A binder to the DUF1922 domain-containing protein of a Candidatus Bathyarchaeota archaeon must cover a chemically mixed surface. The site spans a helix and neighboring strands, where nonpolar side chains lie among arginines and lysines, and the problem is to bury the former while leaving the charges either paired or in water.

Target sequence: MKKGKGFRKRGLNVTITHIVRCIRCGELLLAKNEQETRTCPYCGNRILIEKTQKVASAQSAYEASVLLRKMKEETAARKNLTADRGS

Starting minibinder, 69 residues: SEDDRIVGQVIMILLDVANMYNDQKGLSSRVMRRLTREVIRIARANKGKSFEEAMKLVVEAIESIVAQQ

The two are predicted to dock like this:
């Protein structure tokens, strides 16, 4: 019997890292599947992981961070498209 | 520069990773300051690499430090 976070990760994907959206401020942030709650570092809202919108998921913090960056780049690209008109 | 922008992105996203572990494990302020300095140091030391390559190195360093606690 295993307990604790990530101890069943071999072959079971129990260490999944989620990208979640804070309902209070709308920011995307990372949360481990094992966590019950996550405090949003942007606004301080206490997020219940089970009930929070999971925008994407990955098997590691590394993979989730790559996805998170891609999502933030997509937002920045949309801003750059509108900003290009500012010459 | 584009390299500087990538370094900034690595730092910002990986401080989020460090914050996630702090929220999960309750790291001390001293450990959090160490993680912050290490994220910045490694990201800057690998300037010129792709985001993915630099990210991998920094995540490994964060997880190593967290495991020591």
């Amino acid at each position: 019997m295993k307990k604790g976070k990530g101890f069943r990760k071999r072959g079971l994907n129990v260490t999944i890292t989620h990208i979640v959206r804070c309902i209070r401020c709308g920011e995307l942030l990372l949360a481990k599947n094992e966590q019950e709650t996550r405090t949003c570092p942007y606004c301080g809202n206490r997020i219940l992981i089970e009930k929070t919108q999971k925008v994407a998921s990955a098997q590691s913090a590394y993979e989730a961070s790559v996805l998170l960056r891609k999502m933030k780049e997509e937002t920045a690209a949309r801003k750059n498209l509108t900003a290009d008109r500012g010459s | 520069s584009e390299d500087d922008r990538i370094v900034g992105q690595v730092i910002m996203i990986l401080l989020d990773v460090a914050n996630m572990y702090n929220d999960q494990k309750g790291l001390s302020s001293r450990v959090m300051r160490r993680l912050t300095r290490e994220v910045i140091r490694i990201a800057r030391a690998n300037k010129g690499k792709s985001f993915e390559e630099a990210m991998k190195l920094v995540v490994e360093a964060i997880e190593s430090i967290v495991a020591q606690q």

The binder's first helix crosses the site, placing I13 against the target helix and D16, M20 and D23 along the strands. Its third helix meets target Y62, S65, V66 and R69. All structures and effects on binding described here are computed, and none has been tested experimentally. Each mutant is compared with the parent sequence, the best design up to that point.

## Mutant 1: positions 14 and 25

If L to Q at position 14 and K to W at position 25 are introduced, predicted binding is poorer. Binder residue 14 only grazes target S65 in either form, and residue 25 has no lasting target contact, so the contacts do not explain the decline. Neither substitution is kept.

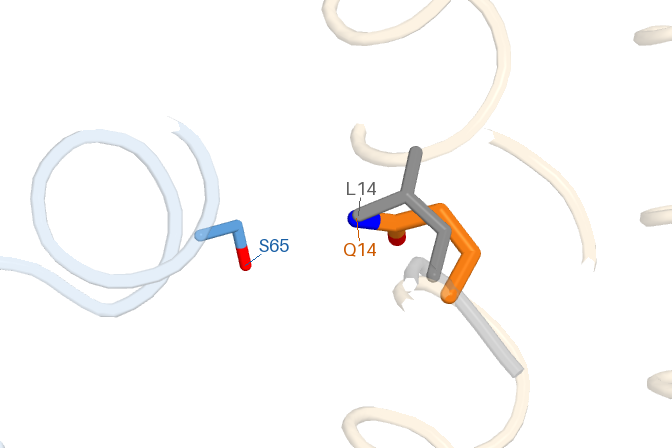
L to Q at position 14 near target S65, with the old side chain gray, the new one orange and the target blue. These views use one predicted model apiece and draw its polar contacts as dashes; some don't hold up in repeat predictions, and the text doesn't count them.

## Mutant 2: position 52

With E to L at position 52, the modeled association deteriorates sharply. Binder E52 rests against target V66 and hydrogen-bonds through its backbone to target Y62, whereas the mutant cannot be placed reliably on the target. The position may need a polar side chain despite its nonpolar neighbor. E52 stays.

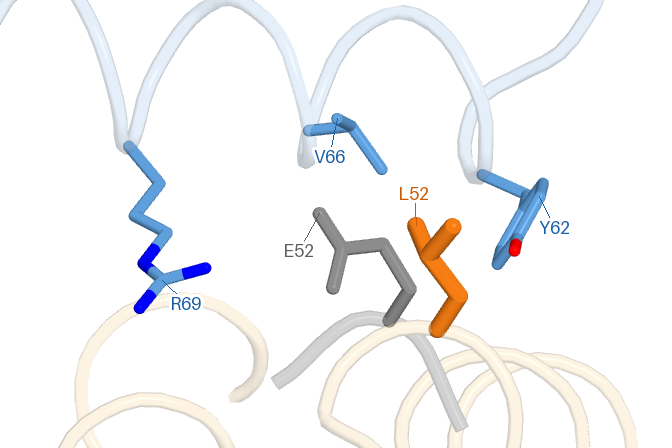
E to L at position 52, with target Y62, V66 and R69.

## Mutant 3: position 23

D to T at position 23 is predicted to weaken binding greatly. The aspartate lies against target R38 and hydrogen-bonds to target Q35 and T39, including the latter's backbone. The mutant yields no dependable complex, perhaps because neutral, branched threonine cannot replace a carboxylate in this network. D23 is retained.

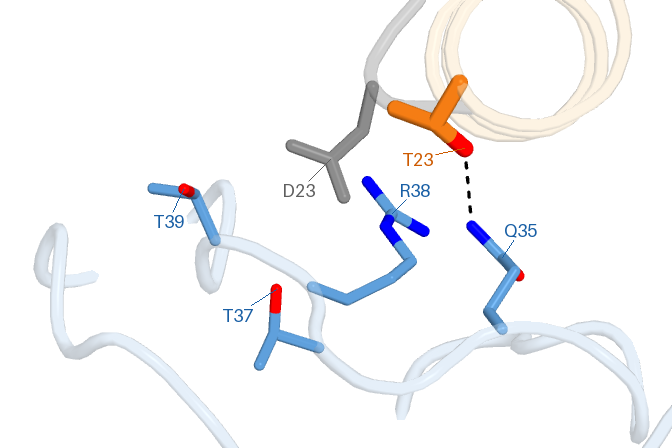
D to T at position 23, with target Q35, T37, R38 and T39.

## Mutant 4: position 18

In the mutant with A to I at position 18, the binder's predicted hold is stronger. Neither residue steadily touches the target, so any benefit is presumably indirect, perhaps through fuller packing between the binder's helices. I18 enters the parent sequence.

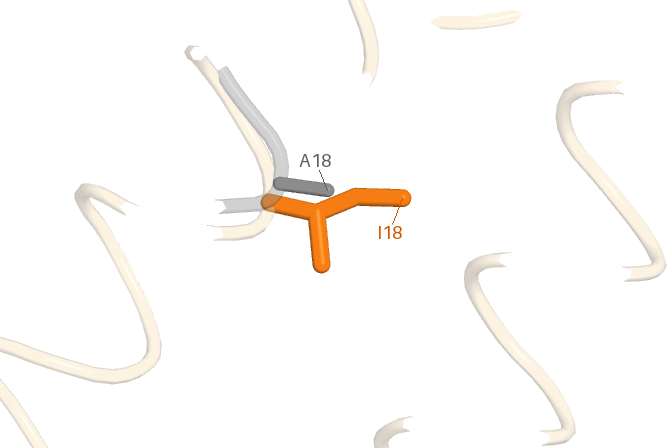
A to I at position 18, with no target residue near enough to draw.

## Mutant 5: position 63

If E to D at position 63 is introduced, binding is expected to be poorer. The shorter side chain keeps its charge but loses a marginal contact with target A61. Elsewhere, binder D23 stops packing against target R38, while binder F51 gains target S65. These small shifts offer no clear cause, and E63 stays.

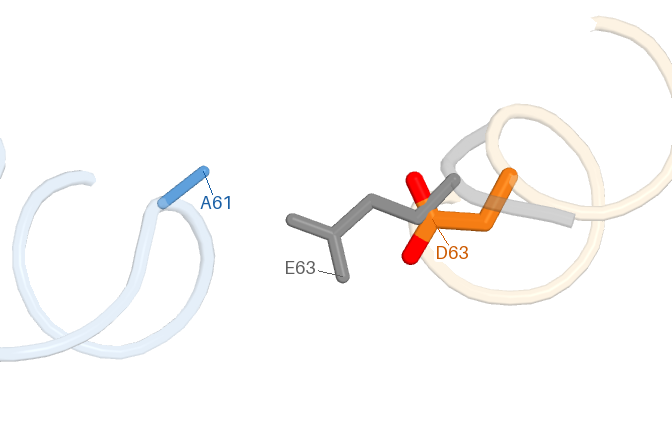
E to D at position 63, with target A61.

## Mutant 6: positions 51 and 63

With F to Y at position 51 and E to D at position 63, the modeled association deteriorates greatly. In the parent sequence, F51 lies against target V66 and R69, and E63 skims target A61; the mutant has no reliable placement. Since D63 alone does less harm, the tyrosine probably adds to the loss, possibly by burying an unpaired hydroxyl. Both are discarded.

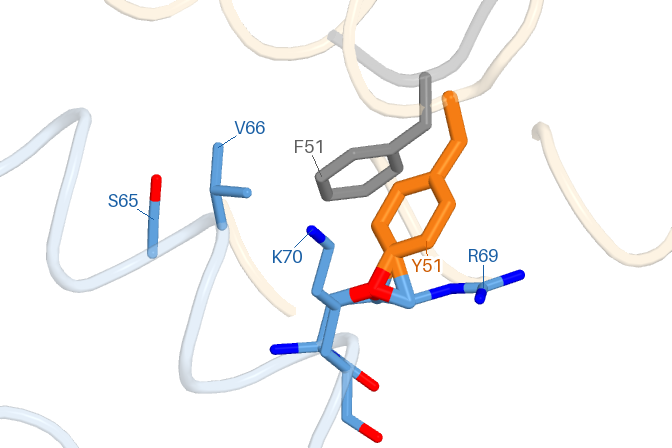
F to Y at position 51, with target S65, V66, R69 and K70.

## Mutant 7: positions 17 and 52

V to E at position 17, together with E to A at position 52, is predicted to weaken binding severely. Binder V17 lightly touches target L30 and S65, and binder E52 meets target V66, but the mutant's contacts are too uncertain to assign. A charge beside leucine could be costly, as could losing E52, and the effects cannot be separated. The parent sequence stands.

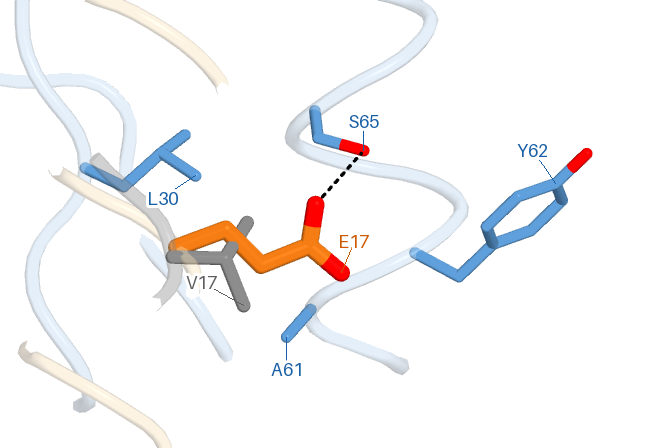
V to E at position 17, with target L30, A61, Y62 and S65.

## Mutant 8: position 58

In the mutant with V to A at position 58, the computed hold on the target is stronger. Neither side chain makes a persistent target contact, but binder F51 now also reaches target S65. A smaller residue may let the third helix settle differently. A58 is carried forward.

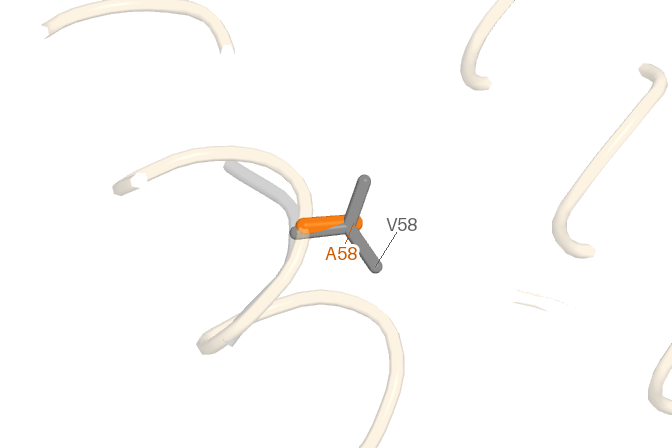
V to A at position 58, with no target residue near enough to draw.

## Mutant 9: position 23

If D to W at position 23 is introduced, predicted binding is poorer. In the current parent sequence, D23 forms a salt bridge with target R38 and a hydrogen bond to the backbone of target T39. Tryptophan merely leans on T39, and binder M20 loses its contacts with target Q35 and R38. As with threonine, the missing carboxylate is a plausible cause, and D23 stays.

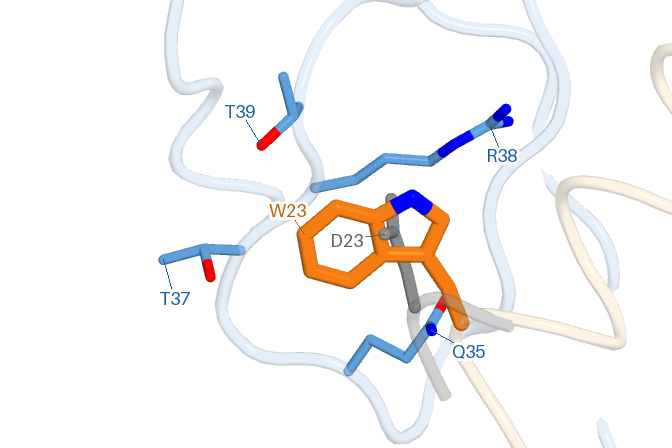
D to W at position 23, with target Q35, T37, R38 and T39.

## Mutant 10: position 52

With E to F at position 52, the modeled association is far weaker. Phenylalanine still meets target V66, but the backbone hydrogen bond to target Y62 disappears. Binder F51 also loses target S65, although binder Q24 gains a hydrogen bond to target E34. As with leucine, nonpolar bulk appears a poor replacement for glutamate, which is retained.

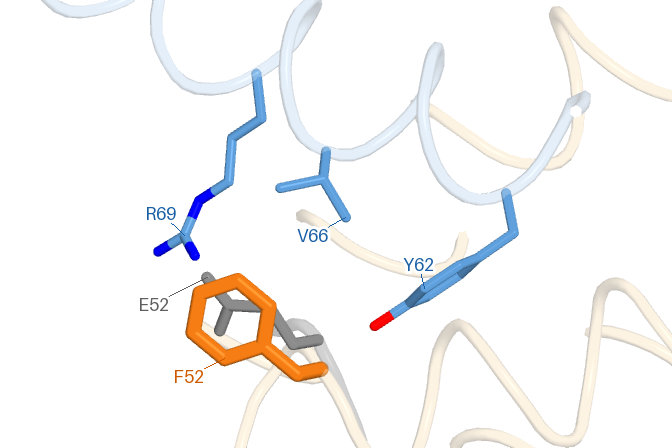
E to F at position 52, with target Y62, V66 and R69.

## Mutant 11: positions 51 and 59

F to Y at position 51, with V to K at position 59, is predicted to weaken binding greatly. Binder F51 covers target S65, V66 and R69, and binder V59 touches target Y62; the mutant gives no trustworthy arrangement. The added hydroxyl, the added charge or both may disturb this packing. Neither is kept.

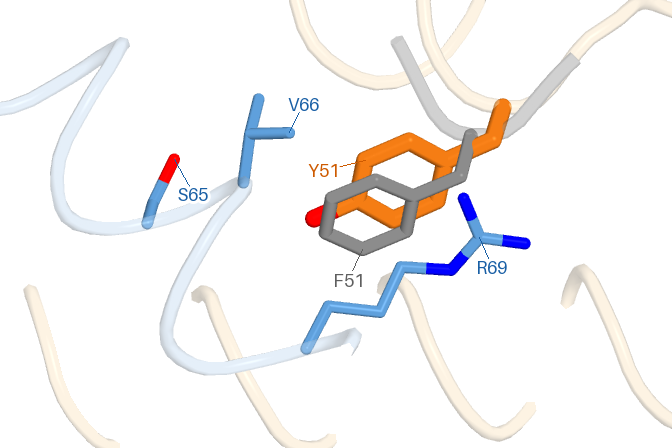
F to Y at position 51, with target S65, V66 and R69.

## Mutant 12: position 20

In the mutant with M to L at position 20, the predicted hold is essentially unchanged. Leucine preserves packing against target L30, A31, K32 and R38, without the backbone hydrogen bond to target Q35. Binder D16 trades target L29 and L30 for a hydrogen bond to target Y42, while binder N19 engages target R38 and P41. Gains and losses may cancel, and M20 stays.

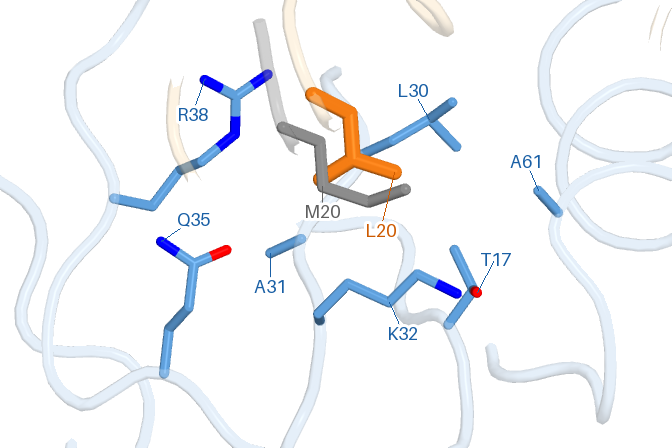
M to L at position 20, with target residues including L30, A31, K32 and R38.

## Mutant 13: positions 12 and 19

If M to E at position 12 and N to G at position 19 are introduced, binding is expected to be better. Binder residue 12 exchanges packing against target K72 for a hydrogen bond to target Y42, whose hydroxyl suits a carboxylate. Residue 19 only brushes target R38 before and after. Neither substitution can be credited alone, and both join the parent sequence.

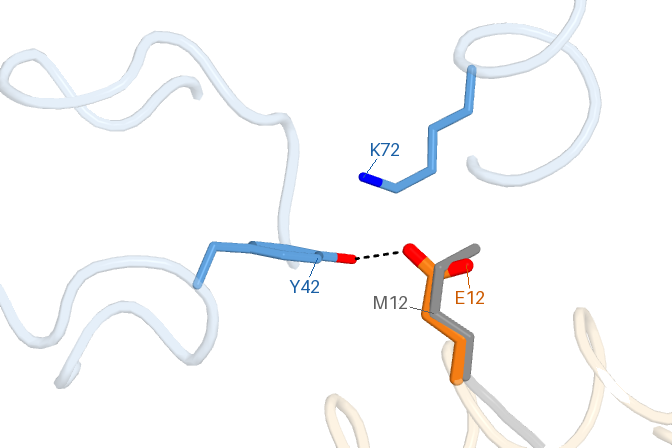
M to E at position 12, with target Y42 and K72.

## Mutant 14: positions 12 and 61

With E to M at position 12 and A to N at position 61, the modeled association seems to hold. Methionine makes only glancing contact with target Y42 and K72, and binder residue 61 has no steady target partner in either form. The hydrogen bond from E12 thus appears dispensable, unless N61 compensates. The parent sequence is unchanged.

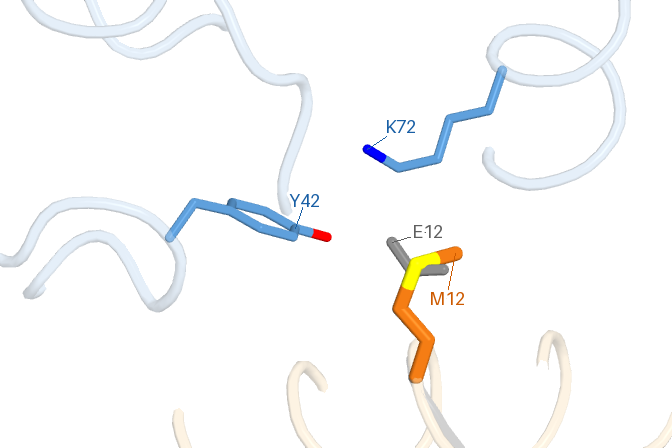
E to M at position 12, with target Y42 and K72.

## Mutant 15: positions 51 and 56

F to Q at position 51, with K to R at position 56, is predicted to leave binding about the same. Glutamine gives up the ring's contacts with the target helix, while arginine, like lysine, lies against target Y62. Binder E52 and M55 lose their links to Y62, and binder Y21 gains a possibly compensating hydrogen bond to target K32. Neither substitution is adopted.

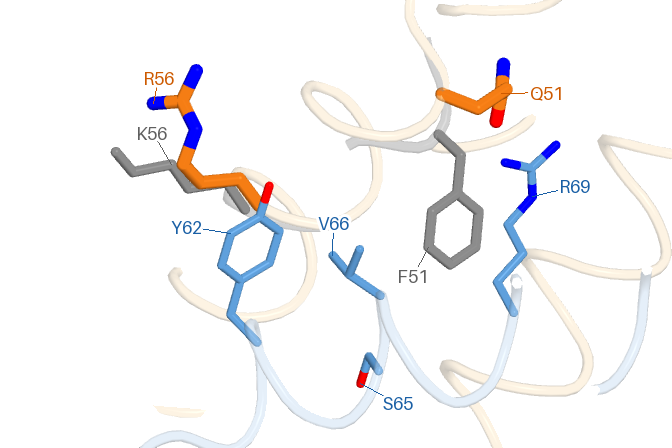
F to Q at position 51 and K to R at position 56, with target Y62, S65, V66 and R69.

## Mutant 16: positions 6 and 51

In the mutant with I to T at position 6 and F to W at position 51, the computed hold is comparable. Binder residue 6 remains at the fringe of target R69, while tryptophan spans target V66, R69 and K70. Binder Y21 again bonds to target K32, and binder E52 again loses its backbone bond to target Y62, suggesting that this bond alone does not explain the sensitivity of position 52. The parent sequence is retained.

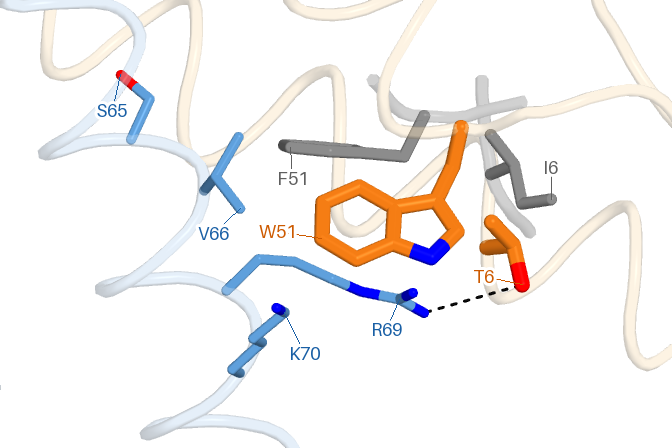
F to W at position 51 and I to T at position 6, with target S65, V66, R69 and K70.

## What the predictions favor

The best design is mutant 13, which carries E12, I18, G19 and A58 and is predicted to bind far better than the starting sequence.

Final sequence: SEDDRIVGQVIEILLDVIGMYNDQKGLSSRVMRRLTREVIRIARANKGKSFEEAMKLAVEAIESIVAQQ

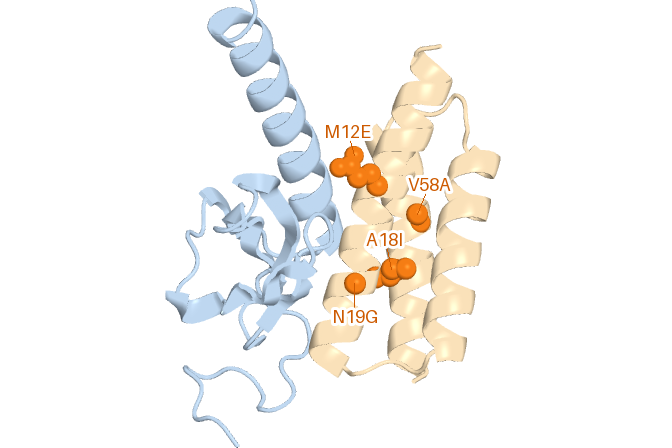
The final complex, with the target pale blue, the binder pale orange and the substituted side chains as orange spheres.

Along the target strands, the predictions favor carboxylates at binder positions 16 and 23, paired with target R38, and methionine or leucine at position 20. Against the target helix, binder I13, M55 and V59 supply nonpolar packing, while R5 and Q9 add polar contacts, although none of these is varied alone. Position 52 favors glutamate over the nonpolar residues tried. Position 51 accepts phenylalanine and, in the combinations examined, glutamine or tryptophan. Away from direct contact, I18 and A58 each improve predicted binding.

The predictions argue against replacing binder D23 or E52 and against shortening E63. They also disfavor tyrosine at position 51, glutamate at 17 and lysine at 59, with less certainty because these occur only in double mutants.